Engineer: The target is bacterial ribonuclease H: MTHVDIFTDGACSGNPGPGGWGAILRSGETERELSGGEAHTTNNRMELLAAIEGLAALKRGCAVHLHSDSQYLRDGITKWIHGWKRNGWRTADKKPVKNAELWQRLDEERNRHEVTFHWIKGHAGHPENERADELARGGMEPFKRKPARVASPA

The starting minibinder is: SIATEGLLIDFAGRFEYISKVIVRALRAKYGGENEEVREINELLIETRDILSKKVAEIIEILYKLTAQ

Predicted structure:
Amino acid sequence: MTHVDIFTDGACSGNPGPGGWGAILRSGETERELSGGEAHTTNNRMELLAAIEGLAALKRGCAVHLHSDSQYLRDGITKWIHGWKRNGWRTADKKPVKNAELWQRLDEERNRHEVTFHWIKGHAGHPENERADELARGGMEPFKRKPARVASPA
Amino acid sequence: SIATEGLLIDFAGRFEYISKVIVRALRAKYGGENEEVREINELLIETRDILSKKVAEIIEILYKLTAQ
């Protein structure tokens, strides 16, 4: 089974606001860098999307080590997702789980692989986390001008 | 009525976001290798951890209440 390290991060300018995500996939000496963005989103959504897109880029089942500094991702994976699935994706007070669609995508993608999550301290001397942050911020740049893009050609 | 679980998770997420903004601003002004900036980052991470754990504990109690 192929072993892959995935390093992820999300970023947002405002919360909600323009956001971006970044992922680095490393297998042996090979690396891939992925990024993207959205015009109106949150930091938590971008953290989820980074993990989803990182896993989705792997076409075959892998032994994955996924590195993230997101407490939101950590809590969902380690504390809440089992209950959410059992309760039909509704909270204790019967509201739809926030970001349920993204959580469902993440669960589907992680089950295609053998995933081990590594929870890291954000921006604490982890070069891959810092690079993933750069990718995330770069990914949101095209979207920072969406509401205030030069609308008048004149 | 107010969505109690959603509000708690949203509050923790906003703290996490604010922490990232603070650290980025401090690094831009004082440098990423500044010892005090690293210390502030560590304290914010610890605070985020504690908040997350307490929110999870409250949510567990909410499930017990709504099961009655």
């Amino acid at each position: 089974m192929t072993h892959v390290d995935i390093f992820t991060d999300g970023a947002c300018s405002g919360n909600p606001g323009p956001g971006g995500w970044g992922a680095i996939l490393r297998s042996g000496e090979t690396e891939r860098e992925l990024s993207g963005g959205e015009a109106h989103t949150t930091n938590n959504r971008m953290e989820l999307l980074a993990a989803i897109e990182g896993l989705a880029a792997l076409k075959r089942g892998c032994a994955v080590h996924l590195h993230s500094d997101s407490q939101y991702l950590r809590d969902g994976i380690t504390k809440w997702i089992h209950g959410w699935k059992r309760n039909g994706w509704r909270t204790a007070d019967k509201k739809p789980v926030k970001n349920a669609e993204l959580w469902q995508r993440l669960d589907e993608e992680r089950n295609r692989h053998e995933v081990t999550f590594h929870w890291i301290k954000g921006h604490a001397g982890h070069p891959e986390n810092e690079r993933a942050d750069e990718l995330a911020r770069g990914g949101m740049e095209p979207f920072k001008r969406k509401p205030a893009r030069v609308a008048s050609p004149a | 009525s107010i969505a109690t679980e959603g509000l708690l998770i949203d509050f923790a997420g906003r703290f996490e976001y604010i922490s990232k903004v603070i650290v980025r601003a401090l690094r831009a002004k004082y440098g990423g290798e500044n010892e005090e900036v690293r210390e502030i980052n560590e304290l914010l991470i610890e605070t985020r951890d504690i908040l997350s754990k307490k929110v999870a504990e409250i949510i567990e109690i909410l499930y017990k209440l709504t099961a009655q």

Analyst: Both the structures and the binding changes are computed by a model, not measured.

Engineer: What does S52->R, in the binder's second helix, do?

Analyst: It makes a far poorer predicted binder. S52 rests against target Q71 and hydrogen bonds to target D75, whereas the arginine variant has no reliable placement on the target. The site may have too little room for a long side chain. The starting design remains the baseline.

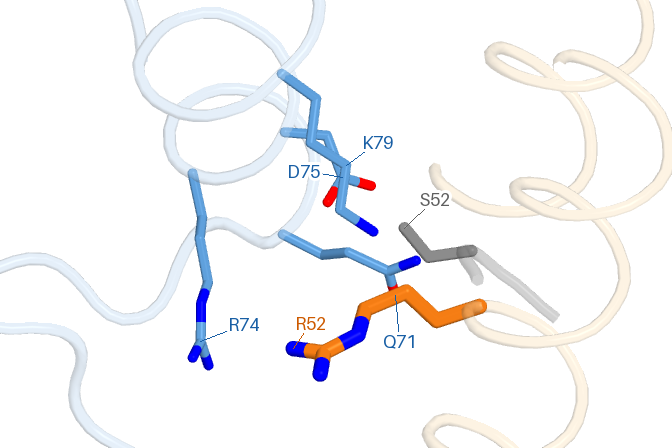
S52->R near target Q71, R74, D75 and K79, with the old side chain gray, the new one orange and target residues blue. Here and below, any dashes link polar atoms that lie close in one sampled model; a bond that most other predictions lack is treated as absent in the text.

Engineer: How about E5->R/N41->T, one change in each helix?

Analyst: That pair underperforms badly in silico. Binder E5 only grazes target W84 and T91, as binder N41 does target G122 and H123, yet the variant's binding position becomes uncertain. Such light contacts don't explain the loss.

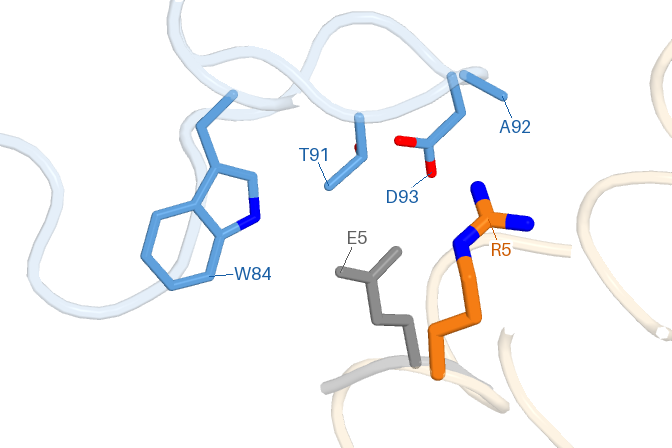
E5->R beside target W84, T91, A92 and D93.

Engineer: And T66->E, near the end of the second helix?

Analyst: This is a far better predicted binder and becomes the baseline. T66 lies against target A92, while E66 lies against target D93. Binder S1 gains a hydrogen bond to target K95, and binder A56 loses touch with target K79. The new bond may help, but an acid beside an acid doesn't readily explain so large a gain.

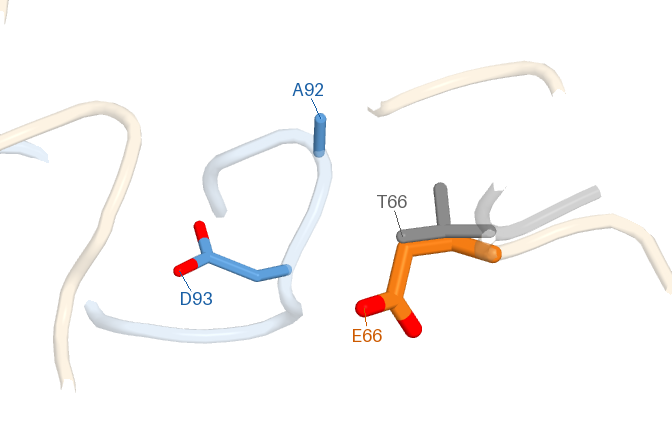
T66->E with target A92 and D93.

Engineer: What happens with I45->R, in the same helix?

Analyst: It underperforms the baseline in silico, so I45 stays. Both side chains sit against target K121. Arginine brings a positive charge toward that lysine without gaining a hydrogen bond, which may be a poor trade in this setting.

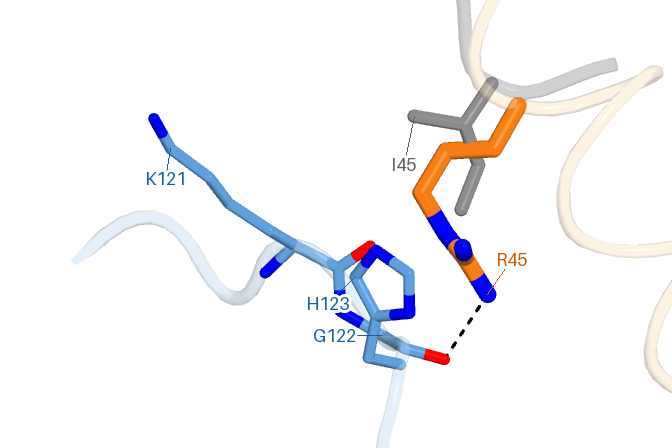
I45->R next to target K121, G122 and H123.

Engineer: The next step changes both helices, with R24->A/I59->H.

Analyst: The result is a much poorer predicted binder. Binder R24 forms a salt bridge with target D133 and lies along target R137 despite their shared charge; alanine keeps neither contact. At binder position 59, the more polar histidine still meets target W80, as isoleucine does. Losing the salt bridge is a plausible cost, though this step can't separate the changes.

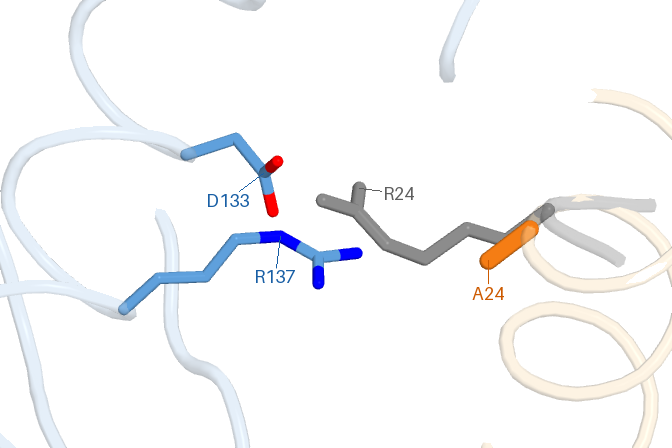
R24->A facing target D133 and R137.

Engineer: What about I45->V/R48->Y, about a turn apart on the second helix?

Analyst: In silico, it underperforms by a wide margin. Binder position 45 trades contact with target K121 for target W119 and bonds through its backbone to target Q71. Binder position 48 loses its own backbone bond to Q71, but the tyrosine leans on that residue and hydrogen bonds to target D75. These reasonable-looking contacts leave the drop unexplained.

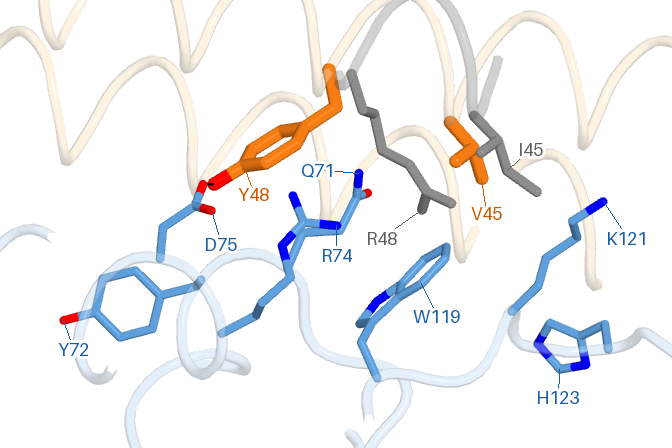
I45->V/R48->Y among target Q71, D75, W119 and K121.

Engineer: How does T4->Y/I45->K fare?

Analyst: It is a far poorer predicted binder. Early in the first helix, Y4 keeps threonine's backbone hydrogen bond to target D93 and also presses against that residue. K45 still touches target K121 and adds a bond to its backbone. The tyrosine's bulk or the pairing of lysines might outweigh the added contacts.

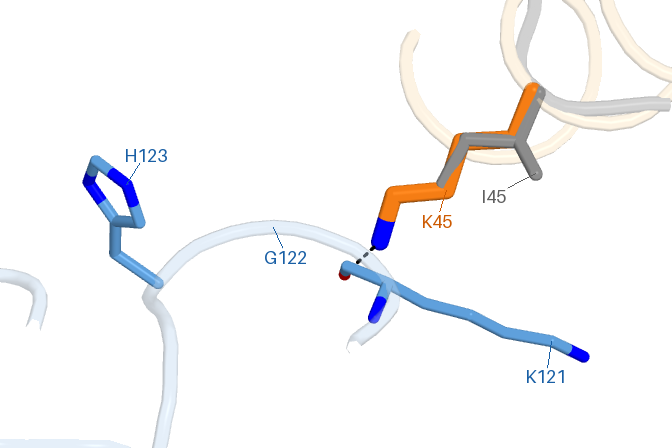
I45->K alongside target K121, G122 and H123.

Engineer: And D10->I/S52->H, one on each helix?

Analyst: This variant underperforms heavily in silico, with no dependable binding arrangement. In the baseline, binder D10 just brushes target K98, and binder S52 hydrogen bonds to target D75 and K79. Crowding at position 52 would fit the arginine result, but removing an acid near the target lysine could also matter.

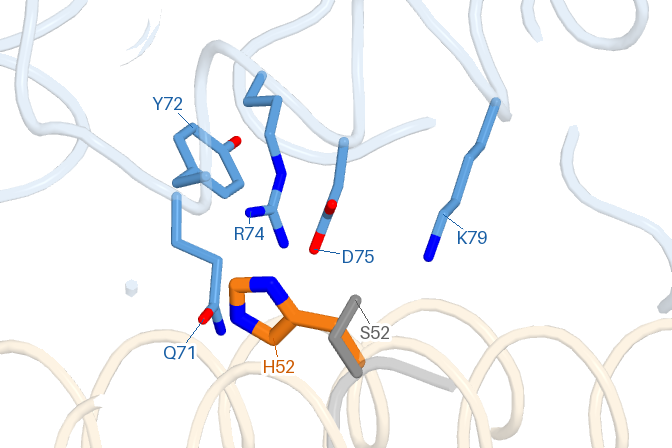
S52->H laid onto the baseline's pose, near target Q71, D75 and K79.

Engineer: What does Y63->T do, late in the second helix?

Analyst: It gives a poorer predicted binder. Y63 hydrogen bonds to target N87 and rests on target A92, while threonine scarcely reaches A92. The long aromatic side chain seems to span a gap that a short one cannot, even though both carry a hydroxyl.

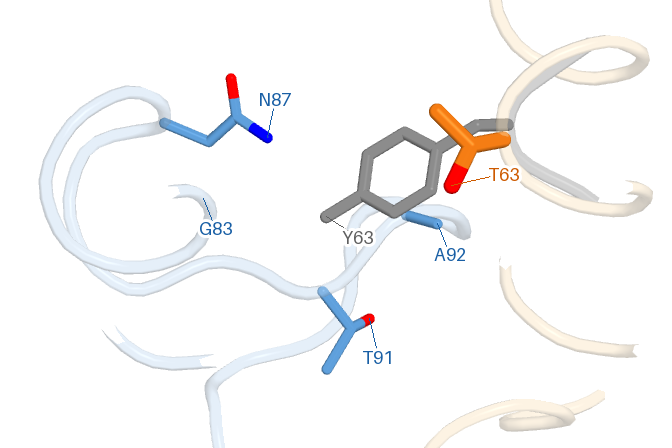
Y63->T with target G83, N87, T91 and A92.

Engineer: How about R24->W alone, in the first helix?

Analyst: Tryptophan underperforms arginine in silico. It preserves the contact with target R137 and removes the like-charge pairing, but gives up the salt bridge to target D133. That suggests the bridge is worth more than the repulsion costs, which also fits the step containing R24->A.

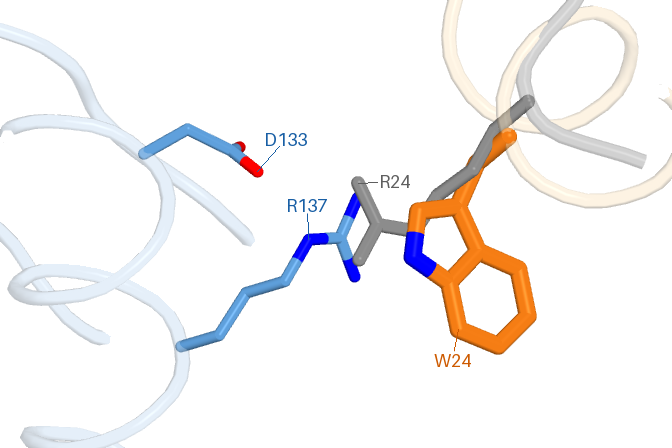
R24->W opposite target D133 and R137.

Engineer: What comes of T4->Y/G13->D, both in the first helix?

Analyst: A much poorer predicted binder. Binder G13 hardly meets target N44, whereas aspartate presses against it and hydrogen bonds to its backbone and to target N15. The binder shifts, position 4 loses its bond to target D93, and binder S1 and E5 lose bonds too. A side chain at position 13 may push the helix out of place, though T4->Y could share the blame.

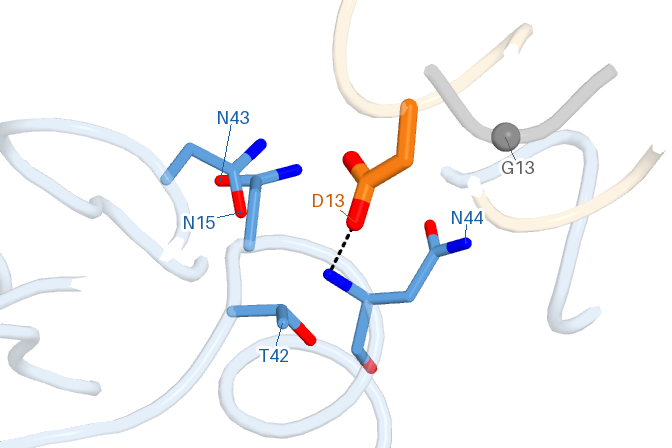
G13->D beside target N15, T42, N43 and N44.

Engineer: And Y17->S, midway along that helix?

Analyst: It underperforms severely in silico. Binder Y17 lies across target C12, G14, N15 and N43 and hydrogen bonds to the backbones of C12 and G14. With serine, no trustworthy docked position emerges. The ring probably acts as an anchor, covering this surface while holding its hydroxyl within reach of the backbone.

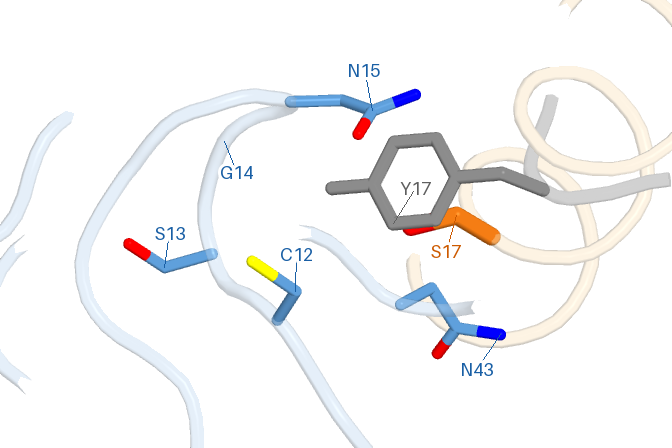
Y17->S against target C12, S13, G14, N15 and N43.

Engineer: What about K20->Y/S52->Q, spanning both helices?

Analyst: That makes a far poorer predicted binder, whose placement is unresolved. Binder K20 forms salt bridges with target E47 and D69, which neutral tyrosine cannot do. Glutamine also lengthens the small binder side chain that bonds to target D75 and K79. Either change could account for the loss.

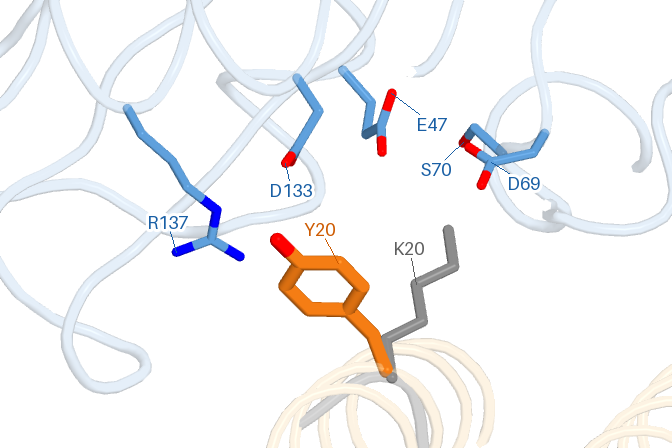
K20->Y laid onto the baseline's pose, near target E47, D69 and S70.

Engineer: How does A3->D/I45->R do, pairing the binder's opening loop with its second helix?

Analyst: It outperforms the baseline in silico, and both changes are carried forward. Binder D3 keeps alanine's contact with target K95 and adds packing and a hydrogen bond with target T91, though it sits near the like charge of target D93. Binder R45 lies against target K121, also a like charge. Binder T4 and E5 gain bonds to D93, while binder E66 leaves it. Since I45->R alone underperforms on the same baseline, A3->D appears to make the difference, perhaps by settling the binder's N-terminus against this target loop.

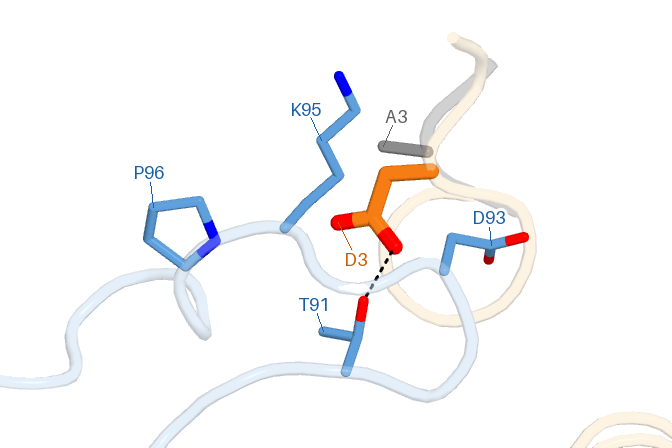
A3->D with target T91, D93, K95 and P96.

Engineer: And R14->Q/R48->Y, one in each helix?

Analyst: The pair yields a better predicted binder, which becomes the baseline. Binder R14 bonds to the backbone of target N15, whereas Q14 bonds to its side chain. Binder Y48 settles against target Q71, which R48 only skims. Binder K20 gains a salt bridge to target D9 and a bond to the backbone of target G10, while binder D3 loses target T91. Improved seating may be responsible, but neither change is isolated. R48->Y also appears in a losing pair with I45->V, so its company seems to matter.

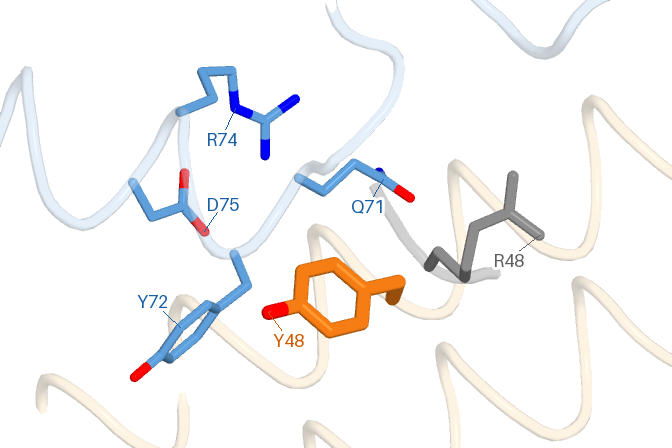
R48->Y near target Q71, Y72, R74 and D75.

Engineer: What does Y17->N/E66->H do?

Analyst: It greatly underperforms in silico. Binder N17 retains the bond to the backbone of target C12 and contact with target N43, but loses target G14 and N15. Binder H66 touches target A92, as E66 now does, and adds a bond to target D93. Binder R27 also loses its salt bridge to target E130. The missing ring is a likely cause given Y17->S, though E66->H may contribute.

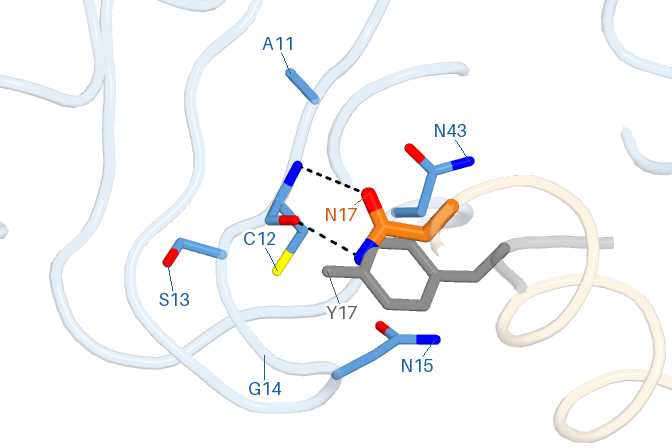
Y17->N among target C12, G14, N15 and N43.

Engineer: Which design comes out best overall?

Analyst: The one carrying A3->D/R14->Q/I45->R/R48->Y/T66->E, a far better predicted binder than the start, with a confidently modelled interface: SIDTEGLLIDFAGQFEYISKVIVRALRAKYGGENEEVREINELLRETYDILSKKVAEIIEILYKLEAQ

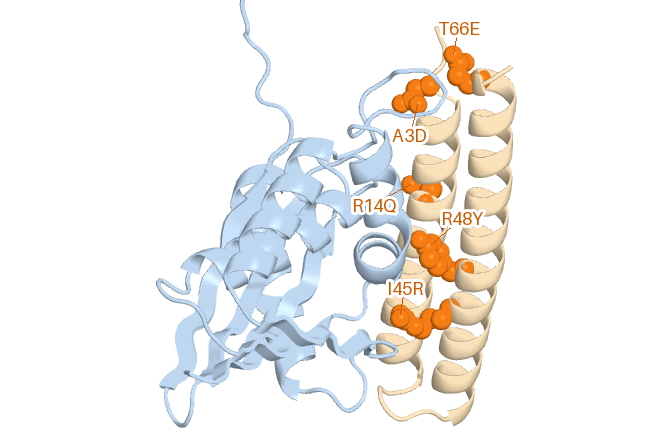
The whole final complex, with the target pale blue, the binder pale orange and side chains that differ from the start as orange spheres.

Engineer: So what does this target want from a binder?

Analyst: On the binder's first helix, the predictions favor tyrosine at 17 to cover target C12, G14 and N15, and arginine at 24 to pair with target D133. Lysine at 20 meets target D9 and E47, and glycine at 13 leaves room near target N44, though the evidence for those comes from paired changes.

On the second helix, they favor a small hydrogen-bonding residue at 52 facing target D75, tyrosine at 63 reaching target T91 and A92, and glutamate over threonine at 66. Binder D3, Q14, R45 and Y48 are supported only in combination. In the final design, R45 bonds to the backbones of target D69 and I120 and joins Y48 against target Q71.

The predictions argue against shrinking the binder's tyrosines at 17 and 63, removing its positive charges at 20 and 24, or enlarging position 52. Added contacts alone are a weak guide, since several variants gain hydrogen bonds and are still poorer predicted binders.